# Side-chain swaps in a nanobody modelled against a SirA-like protein

The target was a bacterial SirA-like domain-containing protein, of which the sequence used may represent a single domain. Its site comprised a strand running from Glu15 to Asp18, the flanking loop residues Pro13, Asp14, Val19, Arg20 and Glu22, a nearby strand residue, Arg42, and a helical face bearing Tyr30, Arg33, Lys34 and Lys37.

Target sequence: MHDASTPVQNLAPDEVFDVRGETCPFPAMYSQRKLKKLPAGRVIEILIDHPPAAEETVPGICAEKNWPYHSVKEDGYWRIKVFKTHP

The binder was a 123-residue nanobody (VHH), numbered here sequentially rather than by an antibody scheme.

Starting binder: QVQLQESGGGLVQAGGSLRLSCTASGRTILAGAMGWFRQAPGKEREFVATVNEIIESTDYADSVKGRFTISRDNAKNTVYLQMNSLKPEDTAVYYCAATAGLRIRAGGPDNYWGQGTQVTVSS

The predicted pose of the binder on its target:
């Protein structure tokens, strides 16, 4: 599985979850549901073009759960890699 | 890797019924979408039905609404397509599809496909 000592930005994602083009509030809601259902030990890359979901909701979940994450702002969206280290 | 195995195809008379099954093995994708597509000879592969756990919805092509029902058994990692009131126009190879993403999209890299099962509806 993934090496816990590797920075999350250097881990290969196991899956990509693209919510770009979804209207508010669905980007945040779908991302939250997906993270809840994602098995522990997985690395997921979430693509979001909705600023509150990308800047607040997903990072807030990761901070609360203590899941490592790394966000990169692209042209018109965010690419957020999350390592779900535990439930 | 996810592997999808379809079963339940065959030959049936018009007006009859068939139930297709698709079982997922390997890494689970139950937290995404599963569905059915079909391809008749000389035609492009077309959408039939989908069940989506993230959106919490089902959807059907207009041509099968009211006749086909998609359902899912999470304990068995299996999706079903109940096909009633079958017509010769339903003749096709039926493919199971799945994604860990939000939606099953044609040509997407996160889509997984079964090998297909033949359904033939005779008049």
């Amino acid at each position: 599985m993934h090496d816990a000592s590797t920075p999350v930005q250097n881990l290969a994602p196991d899956e990509v979850f693209d919510v770009r083009g979804e209207t508010c509030p669905f980007p945040a809601m779908y991302s939250q549901r997906k993270l809840k259902k994602l098995p522990a030990g997985r690395v997921i890359e979430i693509l979001i073009d909705h600023p509150p979901a990308a800047e607040e909701t997903v990072p807030g979940i990761c901070a609360e759960k203590n899941w490592p994450y790394h966000s990169v702002k692209e042209d018109g969206y965010w690419r957020i890699k999350v390592f779900k280290t535990h439930p | 890797q996810v592997q999808l195995q379809e079963s339940g195809g065959g030959l049936v008379q018009a007006g009859g019924s068939l139930r297709l099954s698709c079982t997922a093995s390997g890494r689970t994708i139950l937290a995404g979408a599963m569905g059915w597509f079909r391809q008749a000879p000389g035609k492009e592969r077309e959408f039939v039905a989908t069940v989506n756990e993230i959106i919490e919805s089902t959807d059907y092509a207009d041509s099968v609404k009211g006749r086909f029902t998609i359902s899912r058994d999470n304990a068995k990692n299996t999706v079903y397509l109940q096909m009633n009131s079958l017509k010769p126009e339903d003749t096709a190879v039926y493919y199971c599809a799945a994604t860990a993403g939000l939606r099953i999209r044609a040509g997407g890299p996160d889509n997984y496909w079964g090998q297909g099962t033949q359904v033939t509806v005779s008049s």

All structures and binding effects described here were predicted computationally, and none is an experimental finding.

In the starting model, binder Arg27 and Ala31 of CDR1 met target Asp14 and Lys37, respectively. In CDR2, Ile54 lay against target Phe17 and the helix, Ile55 touched Tyr30, and Glu56 paired with Arg33. CDR3 contributed Ala100, Leu102 and Arg103. Each round made one swap in the current lead, the best design up to that point.

## Round 1: Arg103 to Asn

Swapping Arg103 to Asn in CDR3 had essentially no effect on predicted binding. Arginine had formed a salt bridge with target Glu22, whereas the shorter, neutral asparagine made no consistent contact. The binder also repositioned: its Arg27 left target Asp14, and its Ile29 formed backbone hydrogen bonds with Asp14 and Val16. These bonds may have offset the lost charge pair. The starting design remained the lead.

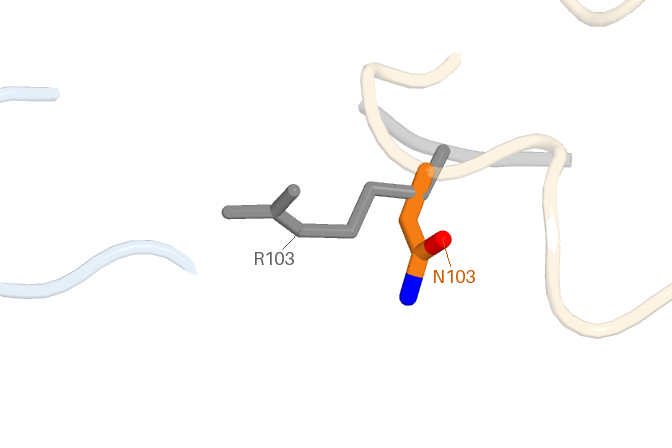
Arg103 to Asn, with the old binder laid onto the new pose and no target residue near enough to draw; in the close-ups, old side chains are gray, new ones orange and target residues blue. Only one of the repeated predictions is pictured each time, with dashes for its possible hydrogen bonds; the description keeps to bonds found in a majority of the models.

## Round 2: Leu102 to Val

In the Leu102 to Val variant, the binder's predicted hold on the target was stronger. This CDR3 leucine had touched target Phe17, Glu22 and Tyr30, and valine retained the latter two. The binder again moved, giving up the Arg27 salt bridge while its Thr28 and Ile29 settled along target Asp14 to Val16. A more compact hydrophobic residue may have seated CDR3 better, although its effect could not be separated from the movement. Val102 was carried forward.

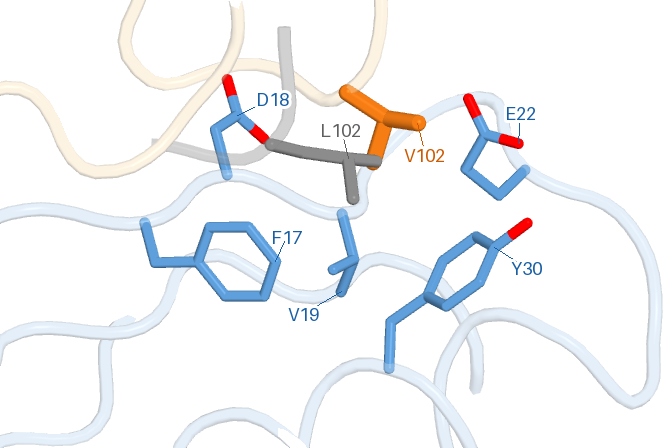
Leu102 to Val, with target Phe17, Asp18, Val19, Glu22 and Tyr30.

## Round 3: Ile55 to Ala

The Ile55 to Ala variant had higher predicted affinity than the current lead. Alanine preserved this CDR2 position's contact with target Tyr30, and neighbouring binder Glu56 recovered the salt bridge to target Arg33 seen in the starting model. A methyl group apparently sufficed against the aromatic ring, and removing bulk may have let the loop sit more comfortably on the helix. Ala55 was retained.

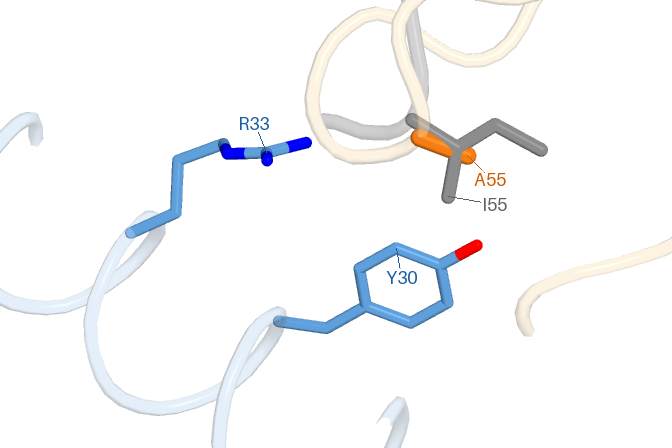
Ile55 to Ala, with target Tyr30 and Arg33.

## Round 4: Ala100 to Arg

With Ala100 swapped to Arg in CDR3, predicted affinity decreased sharply relative to the current lead. Alanine had rested against target Val16 and formed a backbone hydrogen bond with Asp18. Arginine kept both interactions and added contact with Asp18, but formed no salt bridge. The contacts did not explain the loss; a long, charged side chain may have been hard to accommodate where the backbones met. Ala100 was kept.

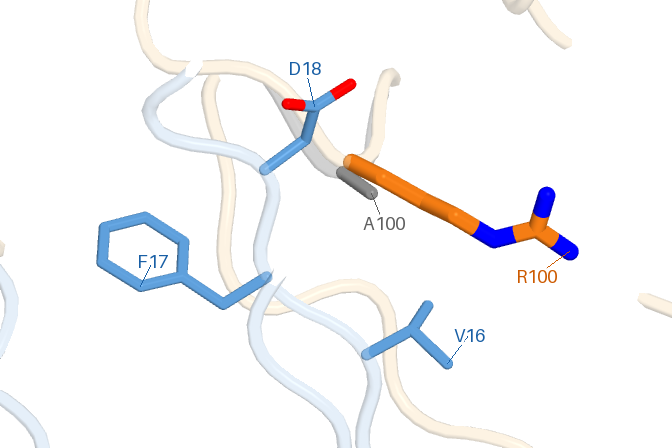
Ala100 to Arg, with target Val16, Phe17 and Asp18.

## Round 5: Ile29 to Tyr

For Ile29 to Tyr in CDR1, the predicted change in binding was a decrease. Both residues touched target Glu15 and made backbone hydrogen bonds with Asp14 and Val16, so the contacts offered no explanation. The aromatic ring gained no new partner and may simply have fitted less well than an aliphatic side chain. The swap was discarded.

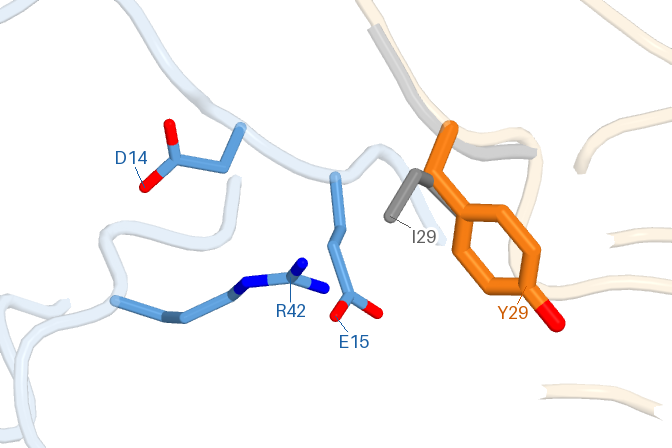
Ile29 to Tyr, with target Asp14, Glu15 and Arg42.

## Round 6: Ala55 to Leu

Modelling placed the Ala55 to Leu variant far below the current lead. Leucine still touched target Tyr30, but binder Ile54 and Glu56 both lost hold of target Arg33, and binder Val102 lost contact with Val19. Since alanine had also outperformed isoleucine here, the likely reading was that a large side chain at position 55 disturbed the fit of its neighbours. Alanine stayed.

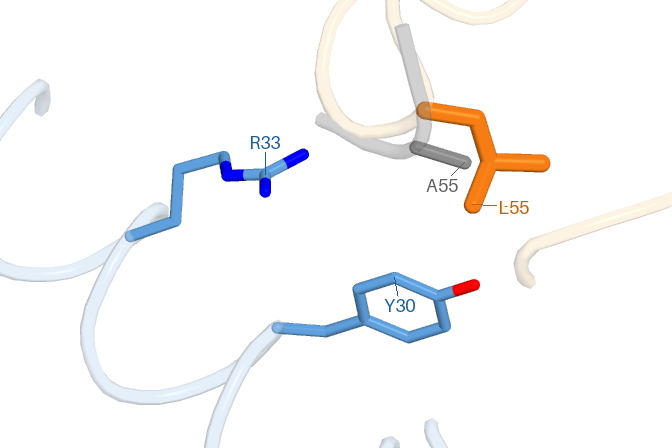
Ala55 to Leu, with target Tyr30 and Arg33.

## Round 7: Ala31 to Glu

Swapping Ala31 to Glu in CDR1 greatly weakened predicted binding. In the current lead, alanine lay against target Phe17 and Lys34, and its backbone bonded to Val16. The variant yielded no reliable binding geometry, so its contacts could not be interpreted. Although Lys34 offered a positive charge, glutamate was probably too large for the space and may have been repelled by target Glu15. The lead was unchanged.

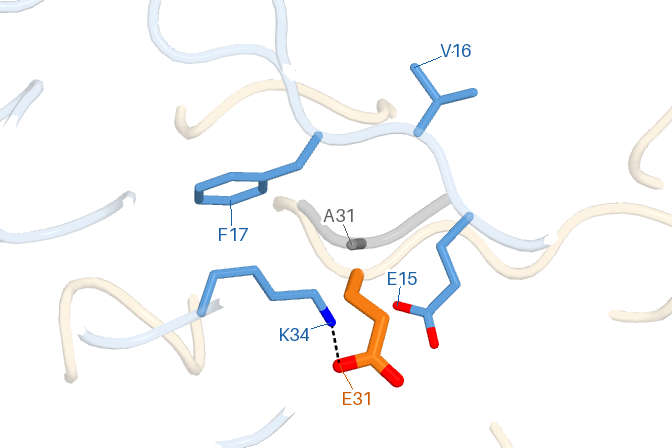
Ala31 to Glu, with target Glu15, Val16, Phe17 and Lys34.

## Round 8: Ala100 to Tyr

In the Ala100 to Tyr variant, the modelled hold on the target was much weaker. Tyrosine preserved the Val16 contact and the backbone bond to Asp18, but binder Ile29, Ala31 and Ile54 lost contact with target Glu15, Lys34 and Arg33, respectively. Two chemically different large residues had now fared badly at this position, which pointed to limited room. Ala100 was again kept.

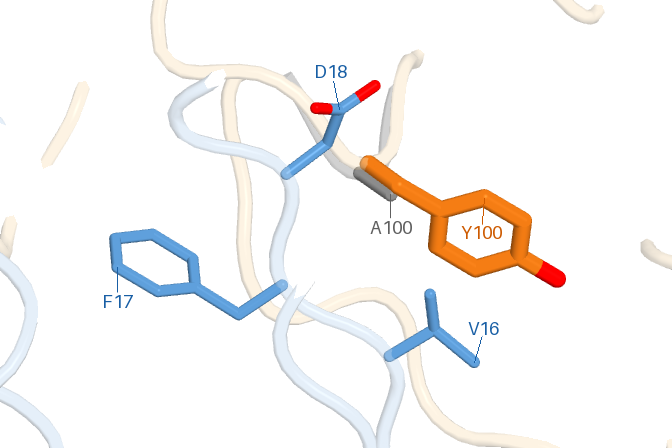
Ala100 to Tyr, with target Val16, Phe17 and Asp18.

## Round 9: Gly101 to Tyr

The Gly101 to Tyr variant had lower predicted affinity than the current lead. This CDR3 glycine had only grazed target Asp18, whereas tyrosine lay against it. Binder Val102 gained contact with target Phe17, but the Ala31 contact with Lys34 and the Glu56 salt bridge to Arg33 disappeared. A neutral ring beside a carboxylate apparently offered too little to repay these losses on the helix. The swap was not adopted.

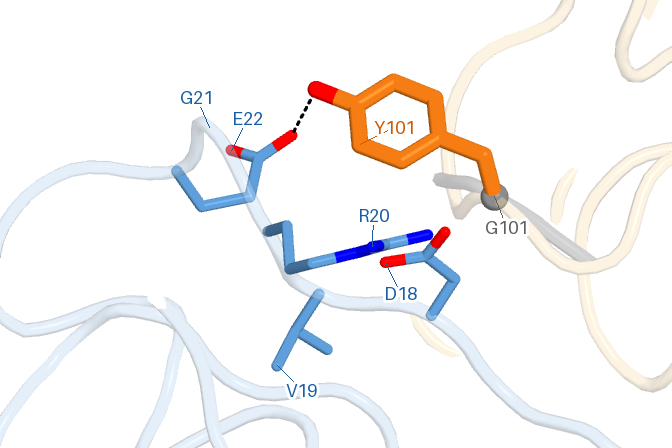
Gly101 to Tyr, with target Asp18, Val19, Arg20, Gly21 and Glu22.

## Round 10: Gly101 to Lys

With Gly101 swapped to Lys, predicted affinity increased relative to the current lead. Lysine turned glycine's marginal contact with target Asp18 into close packing and a salt bridge, despite approaching the positive Arg20. Binder Val102 gained contact with target Phe17, and binder Asp110 no longer sat near the similarly charged Asp18. Both side effects had also accompanied tyrosine, so the flexible, positive side chain was the likelier source of the benefit. Lys101 was carried forward.

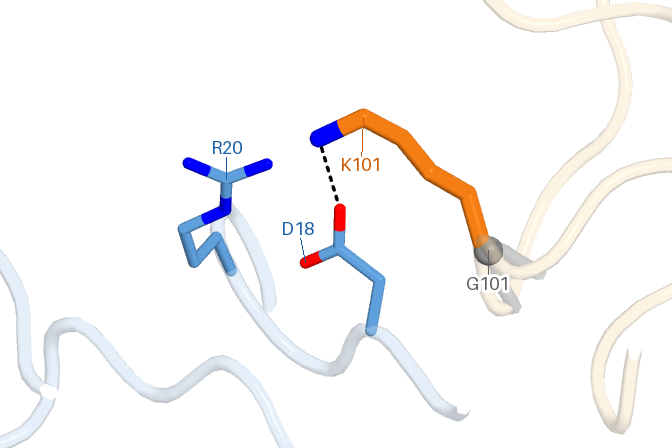
Gly101 to Lys, with target Asp18 and Arg20.

## Round 11: Ala31 to Thr

For Ala31 to Thr, the computed change in binding was a decrease. Threonine kept the backbone bond to target Val16 and added hydrogen bonds to Glu15 and Lys34, but gave up alanine's packing against Phe17 and Lys34. Binder Glu53 also gained a salt bridge to target Lys37. The extra polar interactions apparently did not make up for the close fit of a methyl group, and Ala31 remained.

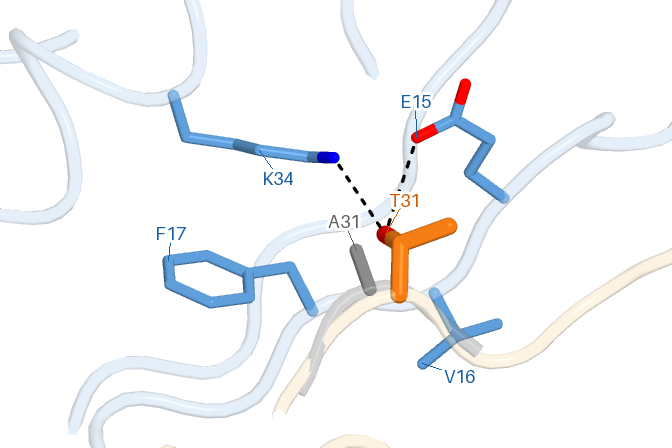
Ala31 to Thr, with target Glu15, Val16, Phe17 and Lys34.

## Round 12: Val102 to Asn

Modelling placed the Val102 to Asn variant below the current lead. By this stage, valine touched target Phe17, Val19, Glu22 and Tyr30 and made a backbone hydrogen bond with Asp18. Asparagine retained only the Tyr30 contact. The two residues are similar in size, which suggested that a polar amide was poorly suited to this largely hydrophobic patch. Valine was kept.

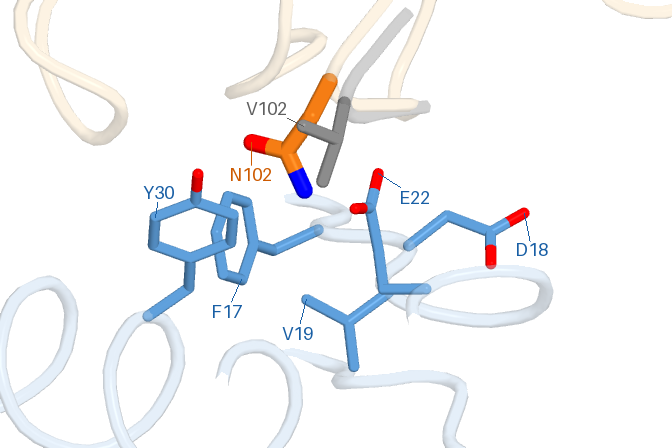
Val102 to Asn, with target Phe17, Asp18, Val19, Glu22 and Tyr30.

## Round 13: Val102 to Arg

Swapping Val102 to Arg severely weakened predicted binding. Arginine touched target Tyr30 and formed a salt bridge with Glu22, but binder Arg103 lost its own bridge to that residue. The contacts with Phe17 and Val19 and the backbone bond to Asp18 also vanished. The swap thus seemed to sacrifice hydrophobic packing merely to replace an existing charge pair, and it was discarded.

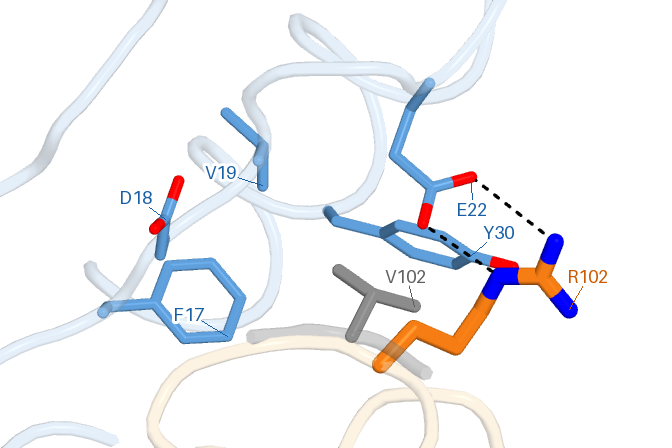
Val102 to Arg, with target Phe17, Asp18, Val19, Glu22 and Tyr30.

## Round 14: Ile29 to Leu

In the Ile29 to Leu variant, the predicted hold on the target was about the same. Leucine maintained the backbone bonds to target Asp14 and Val16 but lost the Glu15 contact, while binder Thr28 gained packing and a hydrogen bond at target Pro13. The position appeared to tolerate either aliphatic isomer, perhaps because it acted mainly through its backbone. The lead kept Ile29.

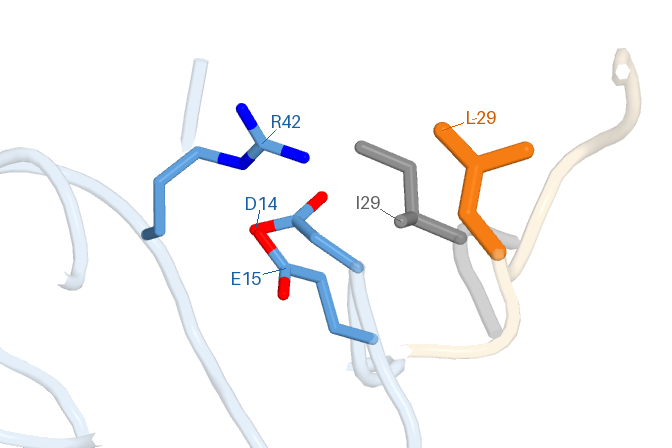
Ile29 to Leu, with target Asp14, Glu15 and Arg42.

## Round 15: Leu30 to Phe

The Leu30 to Phe variant had lower predicted affinity than the current lead. Either side chain at this CDR1 position only brushed target Val16. With phenylalanine, however, binder Ala31 traded its Lys34 contact for one with Glu15, and binder Val102 lost its backbone bond to Asp18. The ring may have acted indirectly by altering how the loops sat. Leu30 stayed.

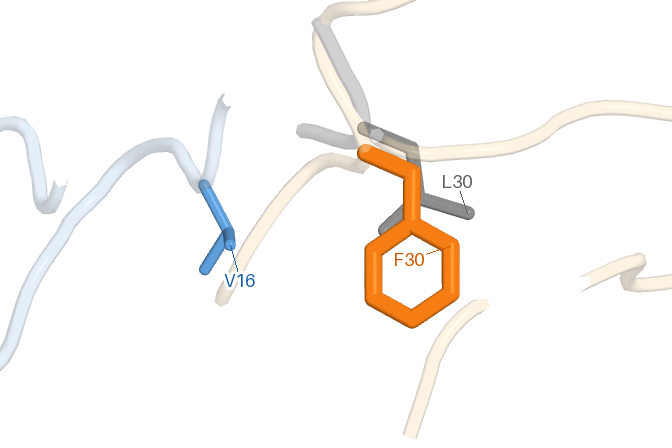
Leu30 to Phe, with target Val16.

## Round 16: Ala31 to Met

With Ala31 swapped to Met, predicted affinity fell far below that of the current lead. Methionine kept the Val16 backbone bond and the Lys34 contact, but touched target Glu15 in place of Phe17, while binder Ile29 lost contact with Glu15. Charged, polar and hydrophobic replacements had all fared worse than alanine, implicating size as the shared problem. The swap was not adopted.

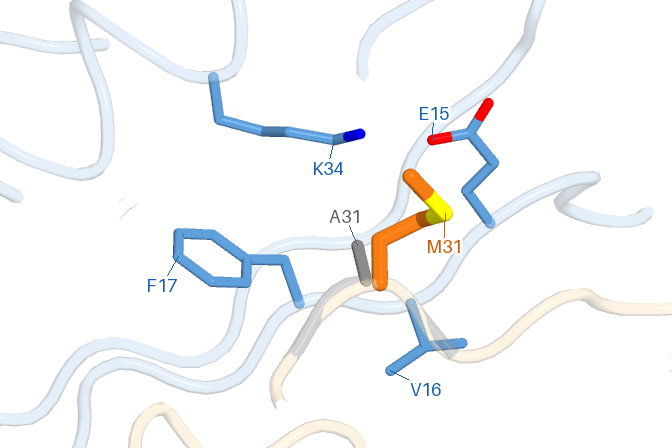
Ala31 to Met, with target Glu15, Val16, Phe17 and Lys34.

## The final design

The best design combined Ile55 to Ala, Gly101 to Lys and Leu102 to Val. Its predicted binding was far better than that of the starting nanobody, and its interface was modelled with confidence.

Final binder: QVQLQESGGGLVQAGGSLRLSCTASGRTILAGAMGWFRQAPGKEREFVATVNEIAESTDYADSVKGRFTISRDNAKNTVYLQMNSLKPEDTAVYYCAATAKVRIRAGGPDNYWGQGTQVTVSS

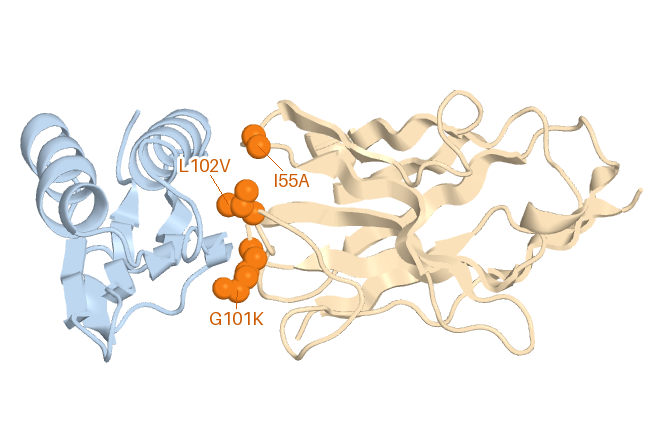
The whole final complex, with the target in pale blue, the binder in pale orange and side chains that differ from the start as orange spheres.

## What the predictions favored

The predictions favored a binder that laid its backbone along the target's strand and adjoining loop: Ile29 bonded to Asp14 and Val16, Ala31 to Val16, and Ala100 and Val102 to Asp18. This close approach suited alanine at binder positions 31 and 100 and an aliphatic residue at 29.

Hydrophobic contact centred on target Phe17 and Tyr30. Binder Val102 touched both, as did Ile54, which also reached Arg33 and Lys34 but was never varied. Beside it, position 55 did best with alanine. Positive charge was favored at position 101, where lysine paired with target Asp18. Binder Arg103 paired with Glu22, although its early replacement made little predicted difference.

The models argued against enlarging positions 31, 55 or 100, placing aromatic rings at 29, 30 or 101, or putting a polar or charged residue at 102. New hydrogen bonds and salt bridges did not improve predicted binding when they came at the expense of the fit against Phe17.